The target was the FDX-ACB domain of the phenylalanine--tRNA ligase beta subunit from Chlorobium chlorochromatii.

Target sequence: SRFPVVERDISFIIPEGVSAQSLVELVQSSNPLIKTVTVFDRFERNHESGKECSIALSLTIADAKATLQDEKINDILATISRNAESKLGAVIR

Starting nanobody (VHH), numbered sequentially: QLQLVESGGGLVQAGGSMRLSCAASRNFSIPYGGWHRQAPGKQRELVAKITGGEADYADSVKGRFTISRDNTKNTVYLQMNSLKVEDTAVYYCAAIFRGLFEYYWGQGTQVTVSS

Backbone model:
Amino acid sequence: SRFPVVERDISFIIPEGVSAQSLVELVQSSNPLIKTVTVFDRFERNHESGKECSIALSLTIADAKATLQDEKINDILATISRNAESKLGAVIR
Amino acid sequence: QLQLVESGGGLVQAGGSMRLSCAASRNFSIPYGGWHRQAPGKQRELVAKITGGEADYADSVKGRFTISRDNTKNTVYLQMNSLKVEDTAVYYCAAIFRGLFEYYWGQGTQVTVSS
């Protein structure tokens, strides 16, 4: 591509039982400009009553026709956040 | 510091009803609410969860239990009807709040169903 790829790392707190695959699929489908979504970290912490899980994703975002502006990237991230909350209960850190 | 406060547990006869409540100490939106239970000698299991207005239930409680959420009161509820002795367990609420960094758990409330 003639235009730079933008990389973003995002981390989610996820409910128990939400799979990394379901999160990746949701994020990948949130906007066609998202080219790759890769899990690069998973963290679990035990509490007295239960456990906490977080998943870190690396995204590449690219437009074959233009250089991406910060406003567009922020709009994509906002859509990801809303979809993750409404569909999976997952919250961006 | 945010805390989850559980209430509503206790002793109930089989066939009876009970409502559990899980309230946040501060006013935050709750994208995720869940109820888990752990019976003596058993692994903790997810009983019910609510996300985006949609609820999902363990097979063992479908049709008998209802989870709901009131964001104006920062409270997640579990309505338990047609209770059975096998529902006896410690019930734990869990929640994720928008804008916070942690997954929050209640301390648990005992539910005992007598025959």

All structures and binding changes described here were computed, not measured.

The first variant carried G99Y, in the binder's CDR3. The starting design, which served as the parent sequence, could not be placed reliably on the target, so none of its residues had assignable contacts. In the G99Y variant, the predicted interaction was weakened, and the parent was kept. Placement remained uncertain, leaving no contacts to explain the loss.

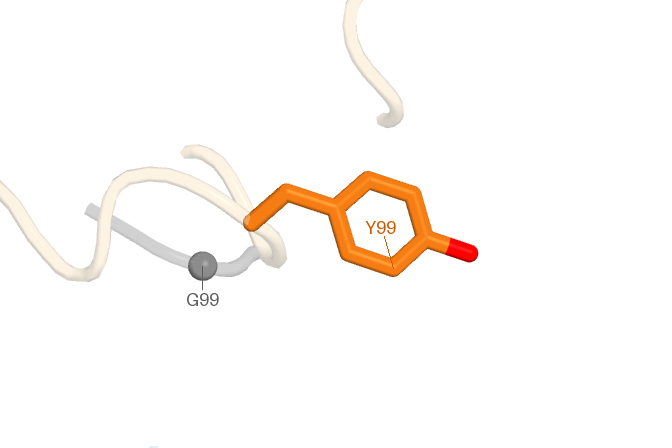
G99Y, with the old side chain gray and the new one orange; target residues, blue in close-ups, are too distant to appear here. Throughout, dashed lines are the polar contacts of just the one model drawn; a bond that most other predictions lack is treated as absent in the text.

Y32N/Y103W replaced two tyrosines, one in CDR1 with a small amide and one in CDR3 with a larger ring. What the pair did, basically, was reduce predicted binding. The variant had no dependable pose, and the effects of its two mutations could not be separated.

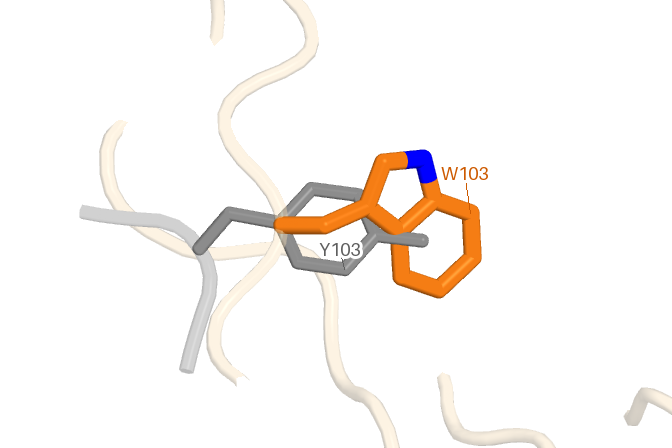
Y103W, with the parent overlaid on the variant's pose and no target residue near enough to draw.

Y32N/F101W combined the same CDR1 mutation with a larger aromatic residue elsewhere in CDR3. With both in place, computed binding was weaker than for the parent sequence. Again, no trustworthy interface emerged.

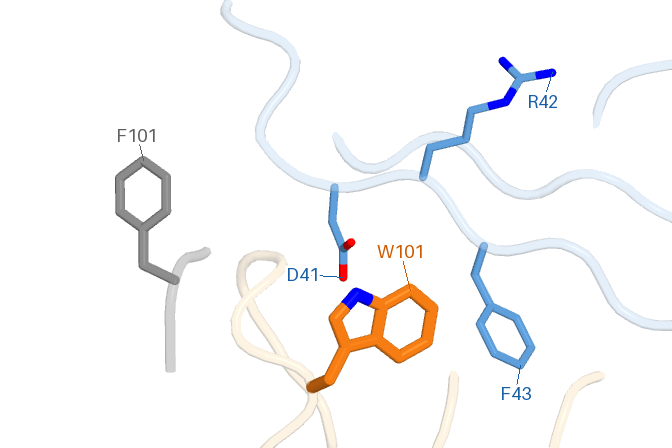
F101W near target D41, R42 and F43, with the parent overlaid on the variant's pose.

P31S/I96S exchanged nonpolar residues in CDR1 and CDR3 for serines. In this variant, predicted recognition of the target was poorer. Losing hydrophobic surface may have mattered, but the pose was too uncertain to tell.

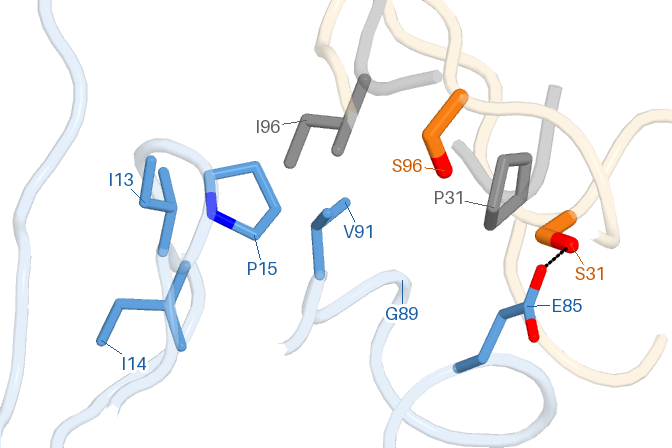
P31S and I96S with target I13, I14, P15, E85, G89 and V91.

Y32W enlarged the CDR1 aromatic residue on its own. The bottom line was poorer predicted binding. A bigger ring was apparently no substitute for tyrosine, though there were no reliable contacts to show why.

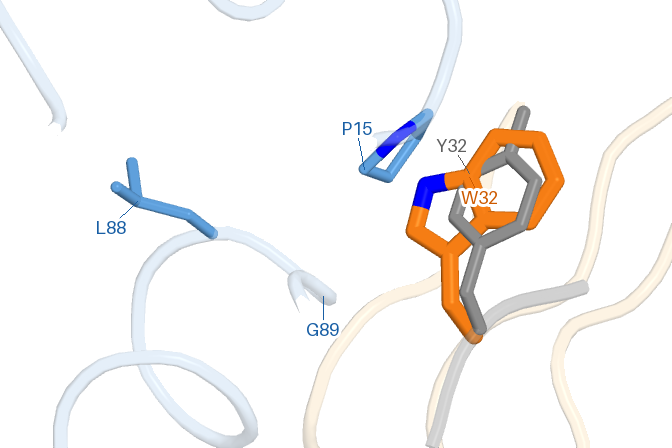
Y32W with target P15, L88 and G89.

Y32G/Y103R removed one tyrosine side chain and swapped the other for a positive charge. This rendered the binder less potent in its predicted binding. Its position on the target stayed unresolved.

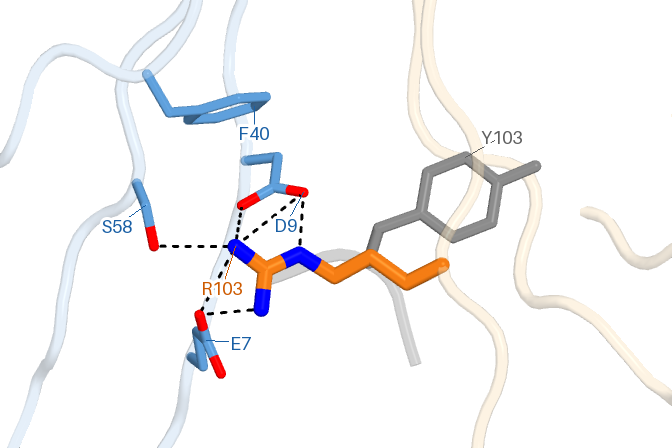
Y103R near target E7, D9, F40 and S58, with the parent overlaid on the variant's pose.

Y32I/E102N put a branched aliphatic residue into CDR1 and removed a negative charge from CDR3. In this variant, the modelled interaction was weakened. Without a settled pose, the cause remained open.

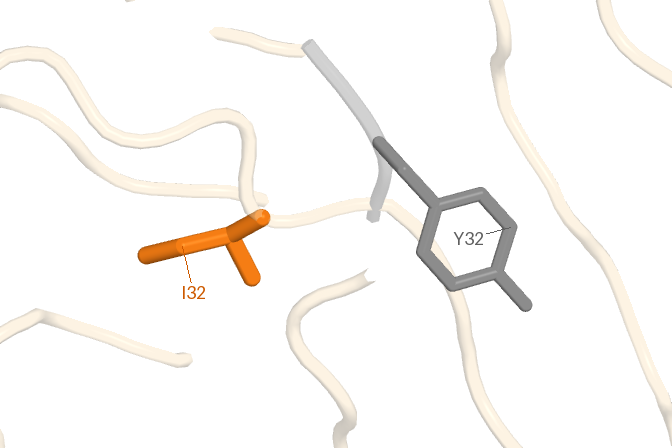
Y32I, with the parent overlaid on the variant's pose and no target residue within drawing range.

F101W was then tried alone. Its basic effect was to reduce predicted binding, still with no clear placement. Tryptophan at 101 was therefore unfavorable in this background even without Y32N.

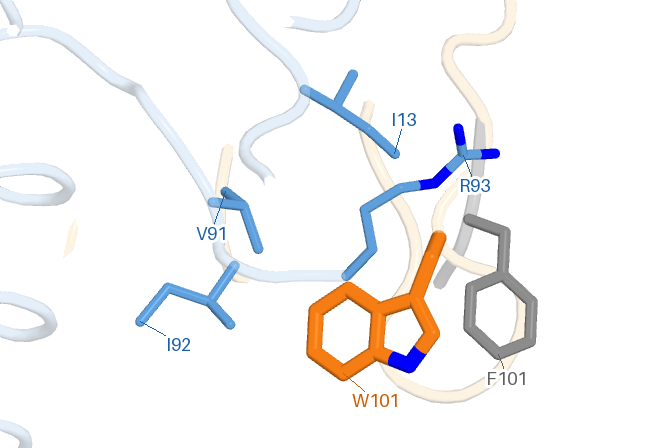
F101W with target I13, V91, I92 and R93.

P31R replaced the compact CDR1 proline with a long, charged side chain. With it in place, binding was expected to be weaker than for the parent sequence. No credible interface explained the result, and the starting design remained the parent.

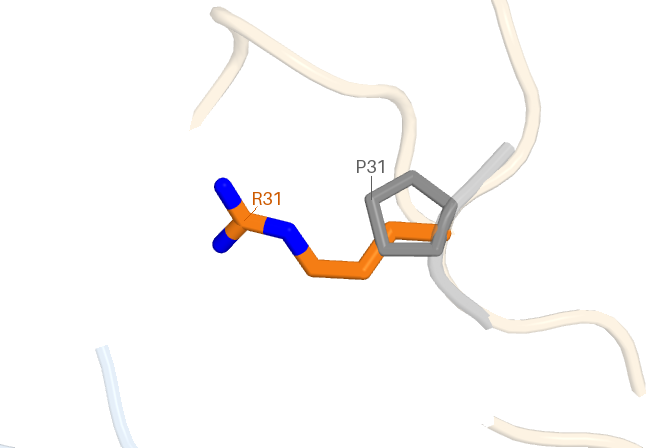
P31R, with the parent overlaid on the variant's pose and no target residue close enough to show.

T51I/F101K made a CDR2 position more hydrophobic and put a lysine into CDR3, at sites whose contacts were still undefined. In this variant, predicted recognition of the target was far better, and it became the parent sequence. The binder now adopted a well-defined pose, with I51 against target L88 and G89, and K101 along target V91 and R93. Isoleucine plausibly suited the nonpolar patch at the end of the target's helix better than threonine with its hydroxyl, but this variant alone could not assign the credit to either mutation.

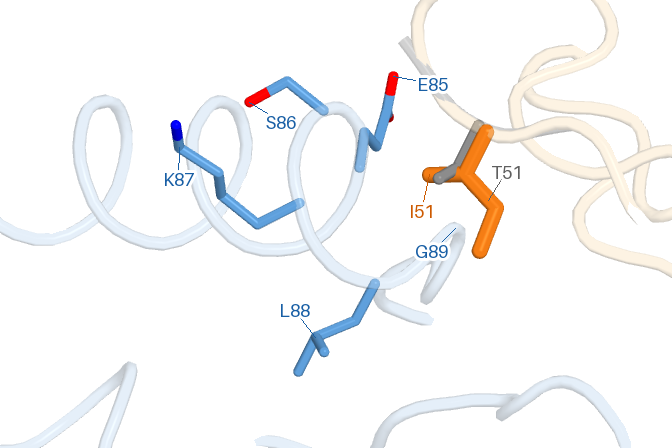
T51I with target E85, S86, K87, L88 and G89.

Y32F/I51Y altered two binder residues that met at target G89: Y32 also touched target P15, and I51 touched target L88. The bottom line was far poorer predicted binding, and neither mutation was kept. The defined pose was lost. Tyrosine may have been too bulky at 51, the hydroxyl at 32 may have been needed, or both.

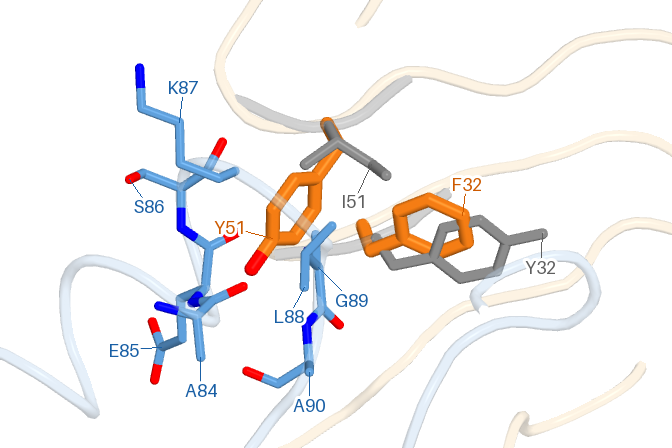
Y32F and I51Y beside target A84 through A90, with the variant overlaid on the parent's pose.

K101R/Y103E changed two CDR3 residues. K101 had rested on target V91 and R93, while Y103 had contacted target I13, P15 and E52 and hydrogen-bonded to the backbone of E16. The pair rendered the binder less potent at binding in the prediction, and it was dropped. The pose shifted, so that E103 touched target H47 and formed hydrogen bonds to the E48 and S49 backbones and the S49 side chain. Binder R101 ended up near target R45. Repulsion between those arginines, together with the loss of the old packing, may have outweighed the new hydrogen bonds.

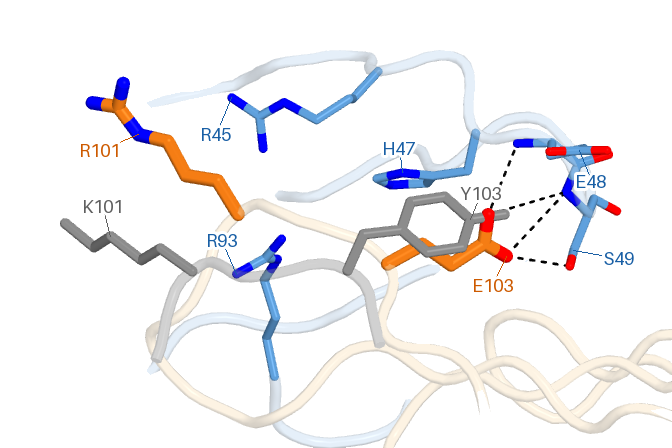
K101R and Y103E with target R45, H47, E48, S49 and R93, with the parent overlaid on the variant's pose.

P31N/I96M replaced P31, which lay against target E85, G89 and V91, and I96, which sat among target I13, I14, P15 and V91. In this variant, the predicted interaction was greatly weakened, so the parent stood. The binder could no longer be placed with confidence. A polar amide and a longer, flexible methionine may have fitted this largely nonpolar surface poorly, although either could have caused most of the loss.

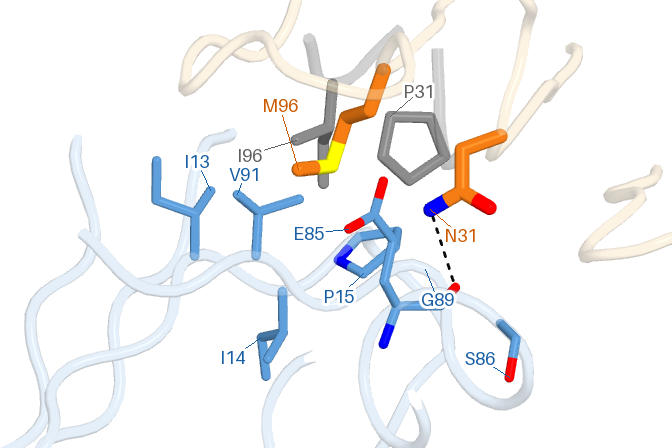
P31N and I96M with target I13, I14, P15, E85, S86, G89 and V91.

P31V/Y103L put aliphatic residues in place of that same proline and of the tyrosine touching target I13, P15, E16 and E52. What it did, basically, was boost predicted binding, and both mutations were carried forward. V31 kept the proline's partners, target E85, G89 and V91. L103 lay against target E52 and made a hydrogen bond to it through its own backbone. Elsewhere, binder I96 lost contact with target I14, and binder E102 lost both a salt bridge to target R45 and an unfavorable approach to target E52. The backbone bond and reduced repulsion may have helped, but such mixed changes did not fully explain the gain.

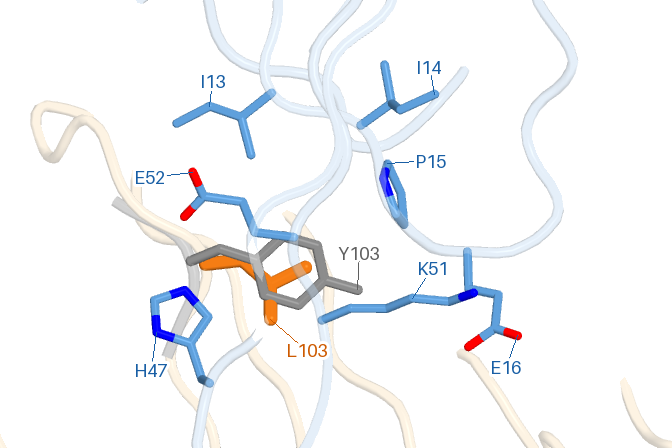
Y103L with target I13, I14, P15, E16, H47, K51 and E52.

V31A/L103D shortened the valine resting on target E85, G89 and V91, and made the residue beside target E52 acidic. With these in place, computed binding was far weaker than for the parent sequence, which was retained. No reliable pose remained. Aspartate would probably repel target E52, and alanine offered less surface for packing, so either could have contributed.

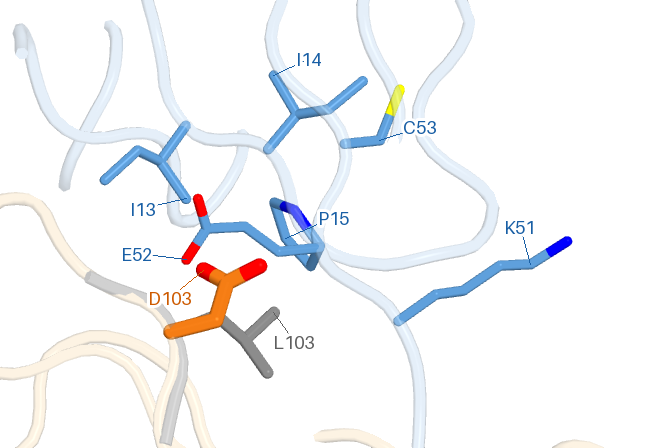
L103D near target I13, I14, P15, K51, E52 and C53, with the variant overlaid on the parent's pose.

Y32F/G52L removed the hydroxyl from Y32, which contacted target P15 and G89, and added a side chain to G52 in CDR2, which only grazed target S86. In this variant, modelled recognition was poorer, and the pair was discarded. L52 did press against target S86, but F32 kept only the P15 contact. The new packing may have failed to compensate for losing G89, or the loop may have needed glycine's flexibility.

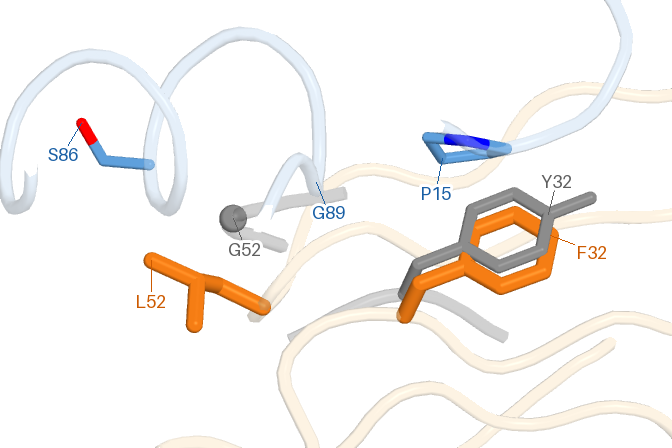
Y32F and G52L with target P15, S86 and G89.

K101F restored the starting residue at a position where lysine now touched only target R93. The bottom line was improved predicted binding, and the variant became the parent sequence. F101 reached target S11, F12, I13, S54, I92 and R93. Binder I96 regained target I14, although binder E102 again approached target E52. The flat, hydrophobic ring probably covered this strand surface better than lysine, without bringing a positive charge toward R93. The result also suggested that T51I had driven the earlier gain of T51I/F101K, with the caveat that positions 31 and 103 had changed since.

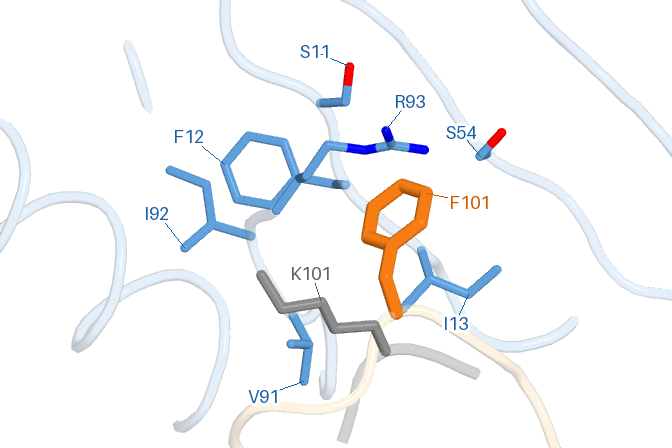
K101F with target S11, F12, I13, S54, V91, I92 and R93.

E102I removed a CDR3 charge that, in the current parent, formed a salt bridge with target R45 while lying near the like charge of target E52. It rendered the binder far less potent in its predicted binding and was not kept. The pose became uncertain. The salt bridge was probably worth more than the repulsion cost, and isoleucine was likely a poor match for such charged surroundings.

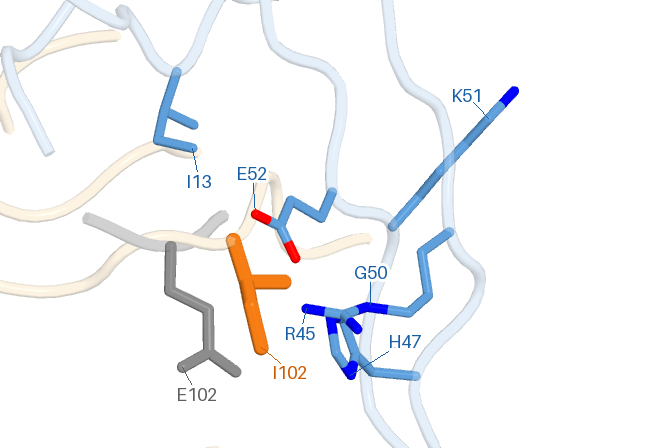
E102I with target I13, R45, H47, G50, K51 and E52.

V31K put a positive charge where valine had contacted target E85, G89 and V91. In this variant, the predicted interaction was greatly weakened, and the parent stayed. The binder had no dependable placement. Although target E85 offered an opposite charge, the site seemed to favor compact nonpolar packing, in keeping with the earlier result for P31R.

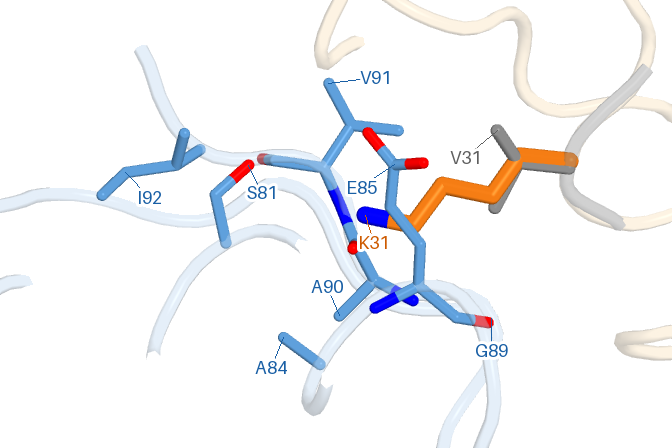
V31K near target S81, A84, E85, G89, A90, V91 and I92, with the variant overlaid on the parent's pose.

The best design overall carried P31V/T51I/Y103L, with position 101 back at phenylalanine. Its modelled interface was confident, and its predicted binding was far better than that of the starting design.

Final sequence: QLQLVESGGGLVQAGGSMRLSCAASRNFSIVYGGWHRQAPGKQRELVAKIIGGEADYADSVKGRFTISRDNTKNTVYLQMNSLKVEDTAVYYCAAIFRGLFELYWGQGTQVTVSS

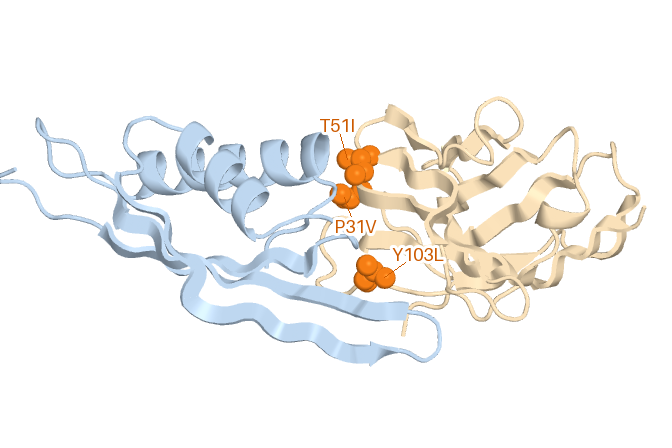
The final complex, with the target pale blue, the binder pale orange and the side chains of P31V, T51I and Y103L as orange spheres.

Taken together, the predictions favored well-fitted hydrophobic side chains over target S11 to P15 and L88 to R93. On the binder, that meant a compact nonpolar residue at 31, tyrosine at 32, isoleucine at 51 and 96, phenylalanine at 101, and leucine at 103 against target I13 and E52. The preferences at 51, 96 and 103 were less certain, because those positions changed only alongside others. Around this core, the favored design had salt bridges from binder E102 to target R45 and from binder R98 to target E85, while binder framework residues R44, Y92, W105 and G106 held the target's H47 to K51 segment through packing and hydrogen bonds.

The predictions argued against long positive side chains at 31, tryptophan at 32, lysine or tryptophan at 101, and trading the acid at 102 for a hydrophobic residue. More tentatively, they also disfavored bulky replacements at 51 or 52 and charged residues at 103.